# Editing a nanobody against a helix-turn-helix protein

The surface this nanobody covers is centred on the end of a helix and the loop that follows it, where exposed hydrophobic side chains lie among charged ones. It belongs to our target, a helix-turn-helix domain-containing protein. Nothing here rests on a binding experiment: structures and outcomes alike are predictions.

Target sequence: MFRNIRTKVATIPANNLRYYRIMKLMTQRELAKASGVSQVTISFTETMQSEPMGLTKQKLARALKVAPEKIFPPRGRGK

Starting nanobody: QVQLVESGGGLVQAGDSLRVSCAGSGFTFSKVYMGWFRQAPGKEREFVASILSSSSTYYADSVRGRFTISRDNAESMMYLQMNSLKPEDTAVYYCAALDVDGLDYDDEDVKLYWGQGTQVTVSS

Folding the sequences together gives this model.
């Protein structure tokens, strides 16, 4: 009958990008300019619609002058 | 109509304390994020400290433990208490205010509002 074809839905982990951007009083456009990361990518990252690649995480962290692990904590899935 | 006016700058010696103030008008003070930036001659303006409407605070690493930001929403005032001042703290200090409701999706019309600045000079 049905194969067991249900795809495990990946959960995009929470992050602190919006927190650090706002705490440094930056708009998404200003962060995009400073980091070289598109505003759309920033918005999708902050709303957990996508998880950025490692290079993108580094660009954002460098622009914010915050350690990447503070913005993007190691993955901890809930139970 | 938004006005931010800094005061309290001056000349002090290394190790001294100084408090700068920012008076705000033309907006609902309790609904904005506020902060301090500074600019030394020949350098870019840099972030110093911020305080959310919830009174959560954040500090640049270079000032953490020495500077304290606070706000008094009833008096429409923000403060920066600067302790253990060093010559490298010499700068014009600017008050800034930001309405966060427009930050996430369309920032073309969202602006930081700036004061005119107050000079802080720390001599050795």
């Amino acid at each position: 009958m049905f194969r067991n074809i249900r795809t495990k839905v990946a959960t995009i982990p929470a992050n602190n990008l919006r927190y650090y951007r706002i705490m440094k009083l930056m708009t998404q456009r200003e962060l995009a300019k400073a980091s070289g990361v598109s505003q759309v990518t920033i918005s999708f990252t902050e709303t957990m619609q996508s998880e950025p690649m490692g290079l993108t995480k580094q660009k954002l962290a460098r622009a914010l002058k915050v350690a990447p692990e503070k913005i993007f904590p190691p993955r901890g899935r809930g139970k | 109509q938004v006005q931010l006016v800094e005061s309290g700058g001056g000349l002090v010696q290394a190790g001294d304390s100084l408090r700068v103030s920012c008076a705000g008008s033309g907006f609902t003070f309790s609904k904005v994020y506020m902060g301090w930036f500074r600019q030394a001659p020949g350098k870019e303006r840099e972030f110093v400290a911020s305080i959310l409407s919830s009174s959560s605070t954040y500090y640049a690493d270079s000032v953490r433990g020495r500077f304290t930001i606070s706000r008094d929403n009833a008096e429409s005032m923000m403060y920066l208490q600067m302790n253990s001042l060093k010559p490298e703290d010499t700068a014009v200090y600017y008050c800034a205010a930001l309405d966060v409701d427009g930050l996430d999706y369309d920032d073309e019309d969202v602006k930081l509002y700036w004061g005119q600045g107050t000079q802080v000079t720390v001599s050795s």

Residues are numbered sequentially along each chain, not by an antibody scheme. At the start, the binder's F37, S50, L98 and L112 surround target L25, while its Y33, F47, L52 and Y58 cover the target's I22, M23 and K24. Each candidate is made from the best design so far, the parent sequence, and its edits are kept only if it improves on that parent.

## 1. G35→S + L52→Q

In the binder, G35 of CDR1 grazes target L25, and L52 of CDR2 rests against target M23. What happens when both become polar?

The pair is predicted to diminish binding greatly, and no reliable pose emerges. Glutamine may be a poorer partner for methionine, or serine may crowd a spot where glycine has no side chain; the two effects cannot be separated.

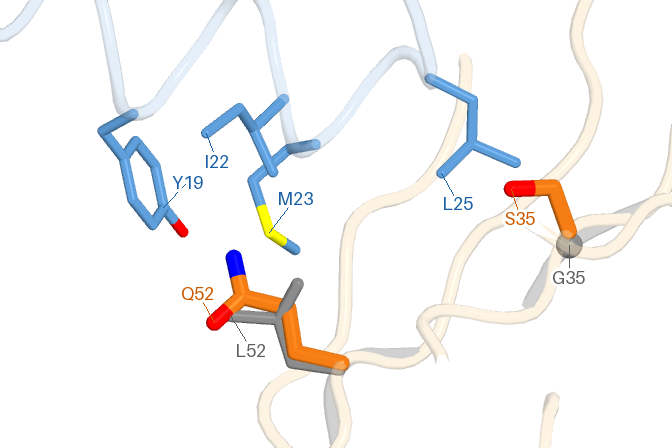
L52→Q + G35→S overlaid on the parent's pose, with old side chains in gray, new ones in orange and target Y19, I22, M23 and L25 in blue. Only one of the repeated predictions is pictured each time, with dashes for its possible hydrogen bonds; the text follows the consensus of the predictions, so the two can differ.

## 2. V110→Y

V110, in the binder's CDR3, only brushes target T27. Can a larger tyrosine make more of that position?

Predicted binding stays about the same. Tyrosine also merely brushes T27, which suggests that this position lies at the fringe of the interface.

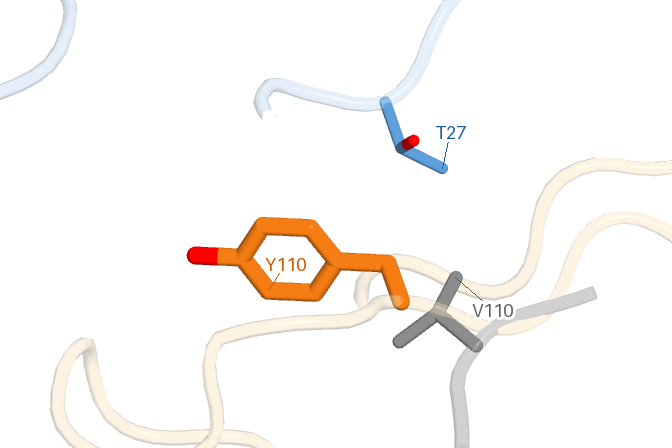
V110→Y beside target T27.

## 3. Y33→W + T57→V

The binder's Y33 in CDR1 lies against target I22, and its T57 in CDR2 hardly reaches target M23. Does this patch welcome a bigger ring and a nonpolar replacement for threonine?

Together the edits are predicted to diminish binding sharply, leaving no dependable placement. Tryptophan may be too bulky beside I22, although the valine could also contribute.

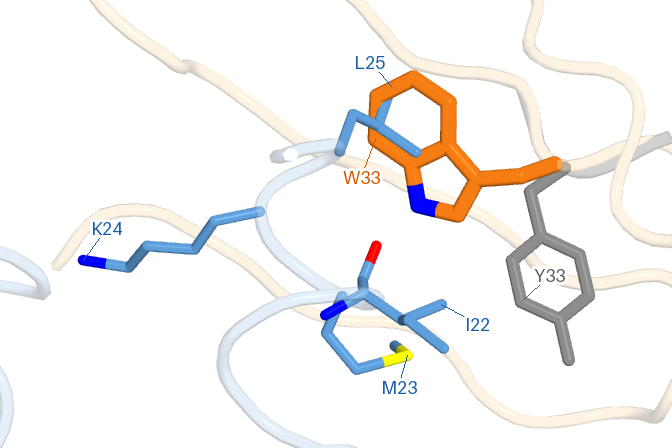
Y33→W overlaid on the parent's pose, with target I22, M23, K24 and L25.

## 4. Y58→L + D104→G

Y58 in the binder's CDR2 covers target M23 and K24, while D104 in CDR3 skims target R18 and Q28. What follows from shrinking both?

Modelled binding is essentially unchanged. L58 meets target Y20 as well as M23 and K24, G104 skims R18, and binder S50 loses its packing with L25. Leucine seems able to do the ring's hydrophobic job.

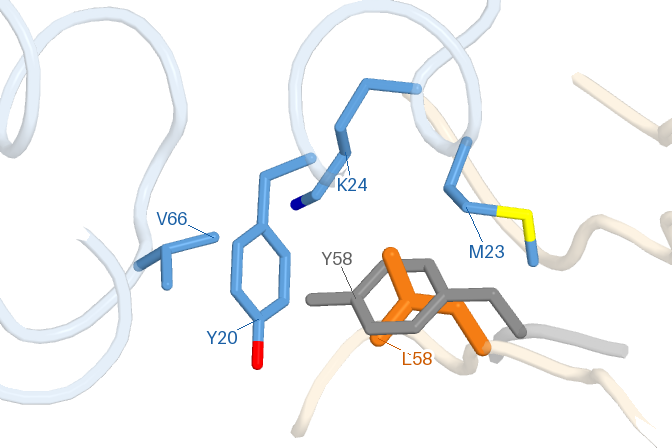
Y58→L among target Y20, M23, K24 and V66.

## 5. D107→E + L112→K

In the binder's CDR3, D107 has only glancing contact with target T27, Q28 and Q39, and L112 leans on target L25. How does a longer acid fare alongside a lysine in place of leucine?

This candidate is predicted to boost binding and becomes the parent sequence. E107 forms a salt bridge with target R21 and lies against Q28. K112 hydrogen-bonds to the backbone of target L25 and both packs and pairs its charge with E30. Long side chains probably bring opposite charges within reach around the hydrophobic patch, though neither edit can be credited alone.

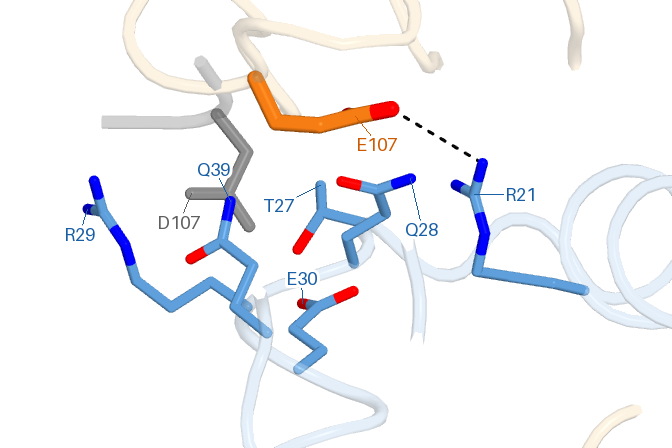
D107→E with target R21, T27, Q28, R29, E30 and Q39.

## 6. G35→N + S50→A

S50 in the binder's CDR2 hydrogen-bonds to the backbone of target M23 and touches L25, which binder G35 only grazes. Can position 50 give up its hydroxyl while position 35 gains an amide?

The combination is predicted to diminish binding severely. The pose shifts, leaving both new residues in marginal contact. Binder F47 loses target K24, and L52 and Y58 lose M23, although Y58 picks up Y19 and I22, and K112 settles against L25. The missing hydrogen bond, added bulk at 35, or both may displace the binder.

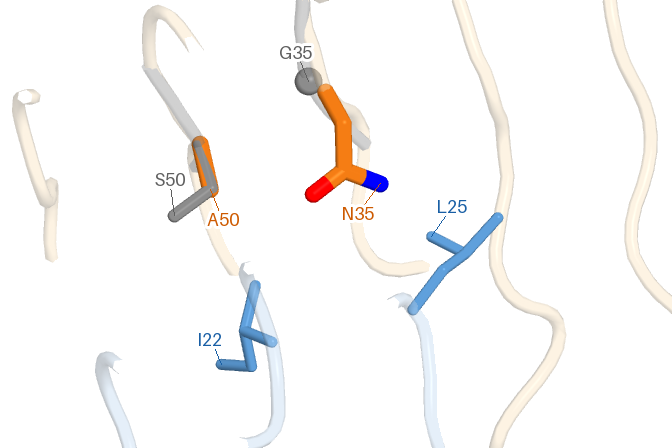
S50→A + G35→N near target I22 and L25, with the parent overlaid on the new pose.

## 7. G35→A + S50→Q

Suppose binder G35, beside target L25, gains just a methyl group, and S50, bonded to the target's M23 backbone, stays polar but grows. What would you expect?

These edits are predicted to diminish binding greatly, with no trustworthy pose. Glutamine can hydrogen-bond but may be too long for serine's place, and alanine may add crowding.

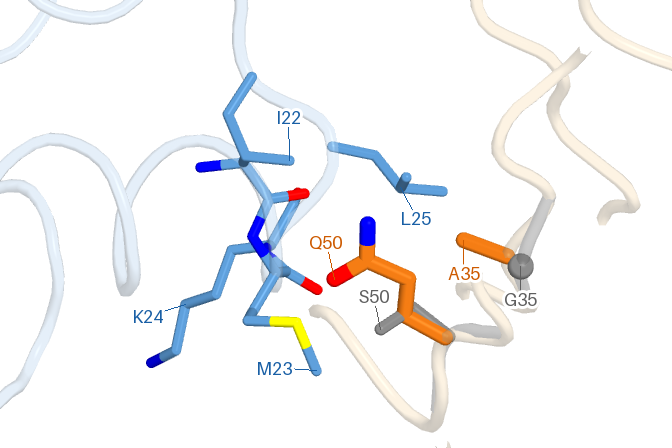
S50→Q + G35→A overlaid on the parent's pose, with target I22 through L25.

## 8. M34→L + S50→N

M34 in the binder's CDR1 scarcely meets target L25, whereas S50 contacts both L25 and the M23 backbone. Will leucine and asparagine serve instead?

The candidate is predicted to diminish binding, though not drastically. N50 keeps the hydrogen bond and packs against M23 and L25, while L34 remains marginal. These contacts do not explain the loss; perhaps fitting the larger amide carries a cost.

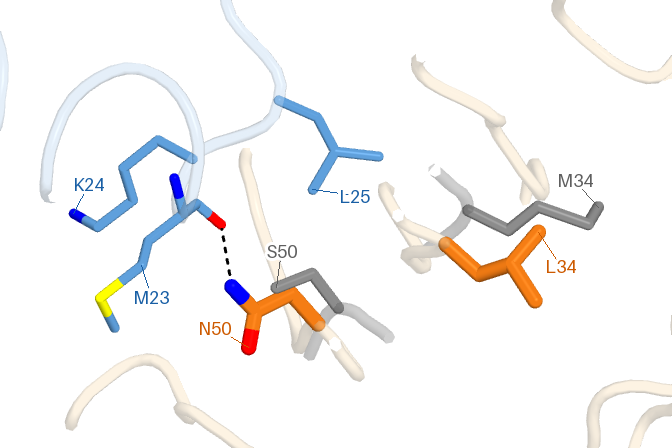
S50→N + M34→L beside target M23, K24 and L25.

## 9. Y105→L

Y105 in the binder's CDR3 sits against target T47. How much does its ring matter?

Predicted binding holds roughly level. L105 has no persistent target contact, so the tyrosine's packing probably contributes little.

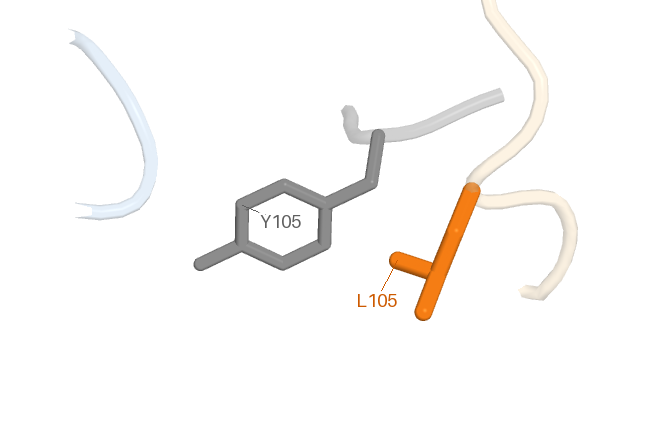
Y105→L, with the parent overlaid on the new pose.

## 10. G35→K + Y105→D

What if charges replace both binder G35, at the edge of target L25, and binder Y105, against target T47?

Doing so is predicted to diminish binding steeply, and the binder finds no convincing placement. A lysine squeezed beside a hydrophobic residue is a plausible cause, but the aspartate is not tested separately.

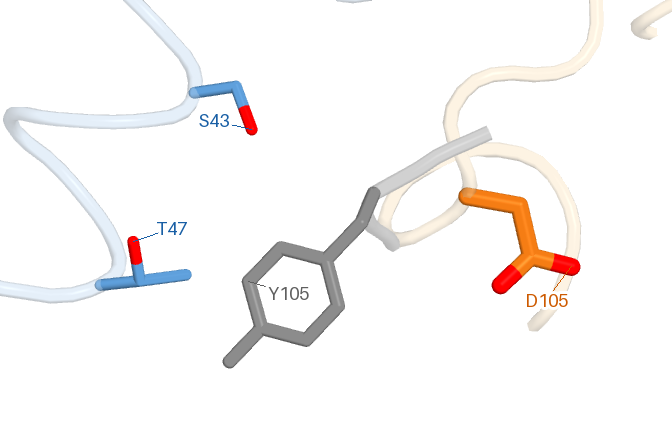
Y105→D overlaid on the parent's pose, with target S43 and T47.

## 11. D104→I

In the current parent sequence, binder D104 lies against target R18 and forms a salt bridge with it. What does a hydrophobic replacement do?

It leaves expected binding about where it was. I104 hardly reaches R18, binder L103 gains packing with target I22, and binder E107 comes near the like-charged target E46. The bridge may be worth little, or gains and losses may cancel.

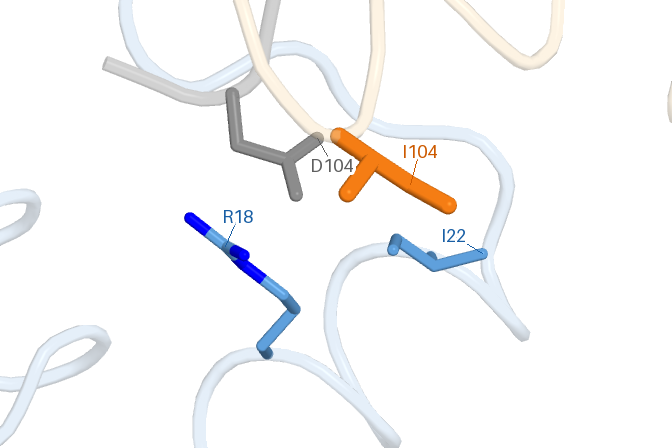
D104→I beside target R18 and I22.

## 12. Y33→F + L98→F

Binder Y33 contacts target I22, and L98 in CDR3 presses against target L25. Would phenylalanine suit both hydrophobic partners?

The two edits are predicted to diminish binding heavily, with no reliable pose to inspect. A rigid ring at 98 may overfill the space around L25, although removing the hydroxyl at 33 could play a part.

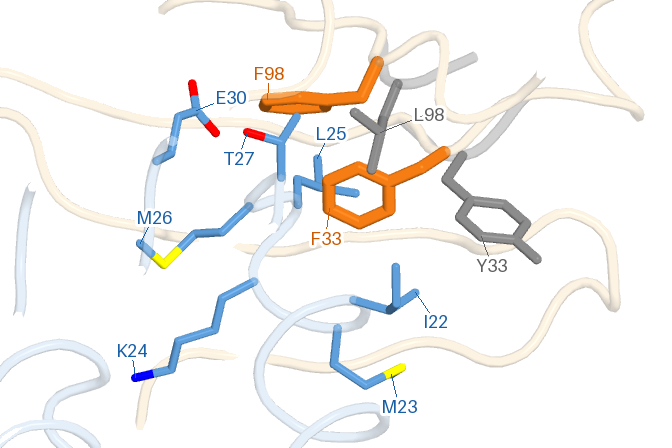
L98→F + Y33→F overlaid on the parent's pose, with target I22 through T27 and E30.

## 13. M34→L

Binder M34 makes only faint contact with target L25. What does leucine do here on its own?

Computed binding hardly moves, and the contact remains faint. This points to S50→N as the likely source of the loss in candidate 8.

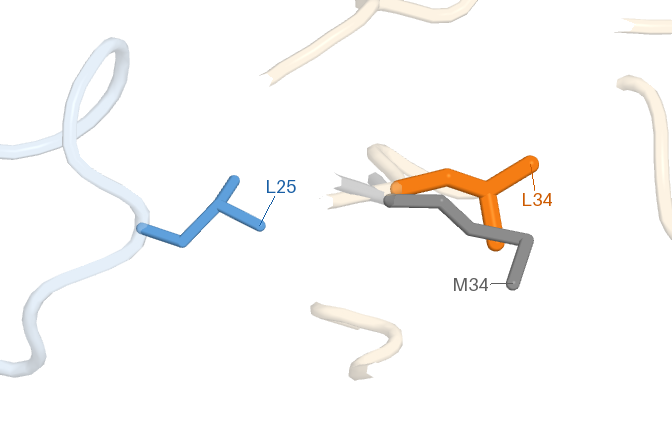
M34→L near target L25.

## 14. S50→I + L98→D

Binder S50 and L98 both touch target L25, and S50 also bonds to the M23 backbone. Can the polar position turn hydrophobic while the hydrophobic one turns acidic?

That exchange is predicted to diminish binding greatly and yields no credible pose. Either edit could be responsible: isoleucine's side chain cannot hydrogen-bond, and aspartate is costly to bury against leucine.

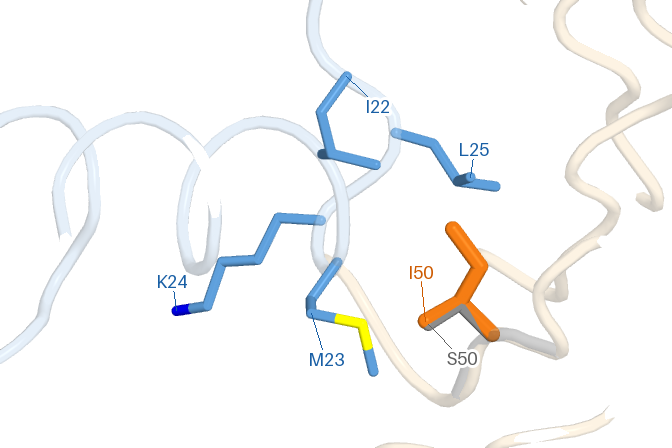
S50→I overlaid on the parent's pose, with target I22 through L25.

## 15. A96→N + D104→T

In the binder's CDR3, A96 skims target L25 and D104 pairs with target R18. How do two neutral, polar replacements fare?

Predicted binding is much the same. N96 still only skims L25, T104 gives up the salt bridge, and binder L103 gains contact with target I22 and T27. Again, the acid at 104 appears dispensable.

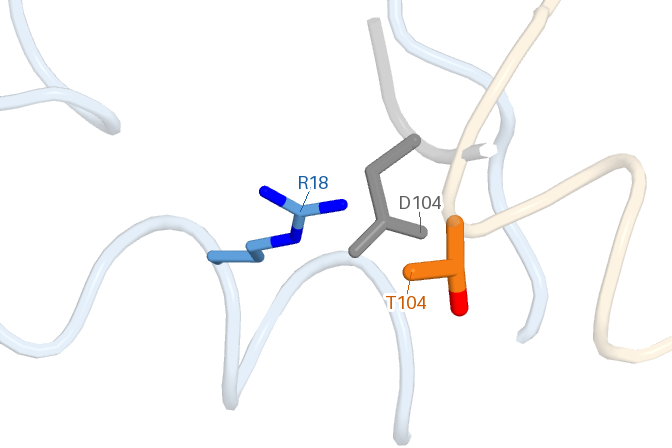
D104→T near target R18, with the parent overlaid on the new pose.

## 16. S50→M

Binder S50 lies against target L25 while bonding to the backbone of M23. Could a flexible methionine suit these nonpolar neighbours?

This single edit is predicted to diminish binding sharply, and no dependable pose remains. Extra bulk and the loss of the hydroxyl probably outweigh any hydrophobic gain.

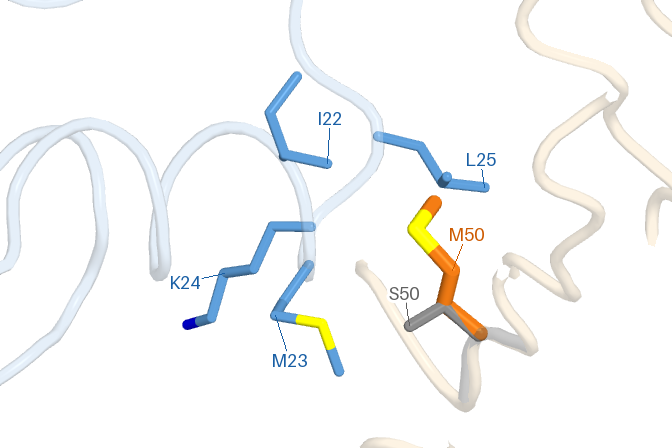
S50→M overlaid on the parent's pose, with target I22 through L25.

## 17. S50→D

Aspartate is short and polar. Can it take over binder S50's contacts with target L25 and the M23 backbone?

It too is predicted to diminish binding greatly, without a convincing pose. A carboxylate is costly to strip of water and cannot donate a hydrogen bond, so the position seems to need a small, neutral donor.

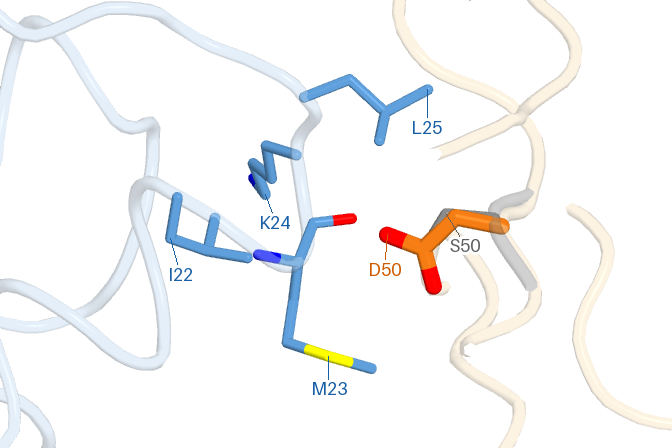
S50→D overlaid on the parent's pose, with target I22 through L25.

## 18. E108→A

E108 in the binder's CDR3 has only slight contact with target R29. What comes of trimming it to alanine?

The edit is predicted to boost binding and is carried into the parent sequence. A108 makes no lasting target contact, so contacts do not account for the gain. Removing a charge from this acidic loop might ease repulsion within it.

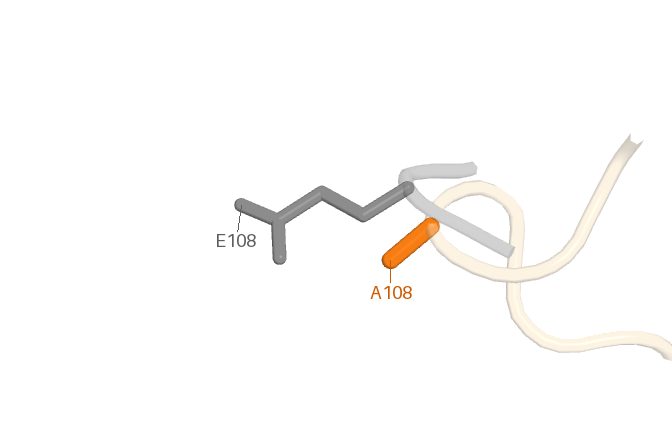
E108→A, with the parent overlaid on the new pose.

## 19. Y33→V + Y58→L

Binder Y33 rests on target I22, and Y58 now spans target Y20, M23 and K24. What if both rings give way to smaller, branched side chains?

The pair is predicted to boost binding, and both edits are kept. V33 touches I22 and L25, while L58 retains the tyrosine's partners. Binder V100 gains target I22, K112 gains packing with L25, and S50 shifts its packing from L25 to M23. Binder Y105 loses contact with target R18 and a hydrogen bond to R21. Smaller side chains may let the surfaces settle together. Y58→L brings no gain in candidate 4, but its parent and partner edit differ there, so the credit here stays with the pair.

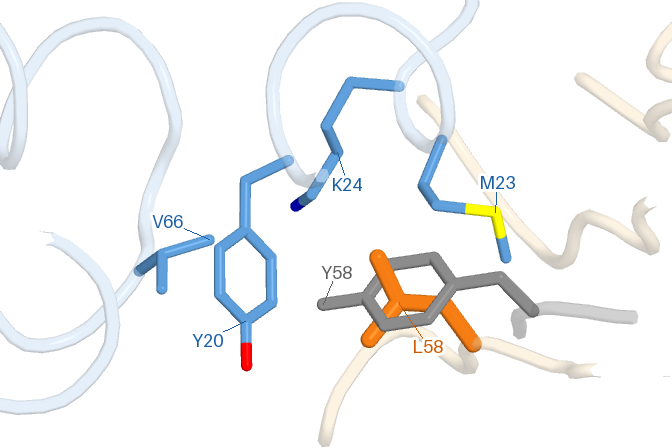
Y58→L with target Y20, M23, K24 and V66.

## What this target wants from a binder

Candidate 19 is the best overall, carrying Y33→V + Y58→L + D107→E + E108→A + L112→K. Together these edits are predicted to boost binding greatly over the start, with moderate confidence in the modelled interface.

Final nanobody: QVQLVESGGGLVQAGDSLRVSCAGSGFTFSKVVMGWFRQAPGKEREFVASILSSSSTLYADSVRGRFTISRDNAESMMYLQMNSLKPEDTAVYYCAALDVDGLDYDEADVKKYWGQGTQVTVSS

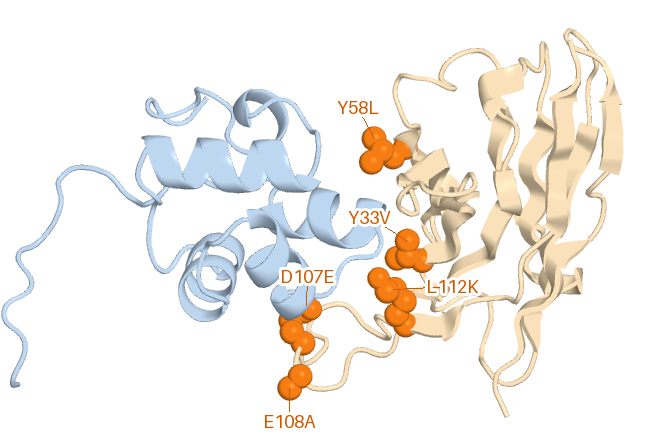
The final complex, with the target in pale blue, the binder in pale orange and side chains that differ from the start as orange spheres.

The predictions favor a close hydrophobic fit over the target's I22 through L25, supplied by binder V33, F37, F47, L52, L58, L98 and V100. Within that patch they favor a small, neutral serine at binder position 50, hydrogen-bonded to the target's M23 backbone. Around it they favor long, complementary charges, with binder E107 facing target R18 and R21 and binder K112 facing target E30, along with alanine over glutamate at 108.

Binder positions 34, 96, 104 and 110 appear tolerant of the replacements tried, as does 105 of leucine. The predictions argue most clearly against replacing S50. They also disfavor a side chain at 35, glutamine at 52, tryptophan or phenylalanine at 33, and a ring or an acid at 98, though those warnings rest only on paired edits.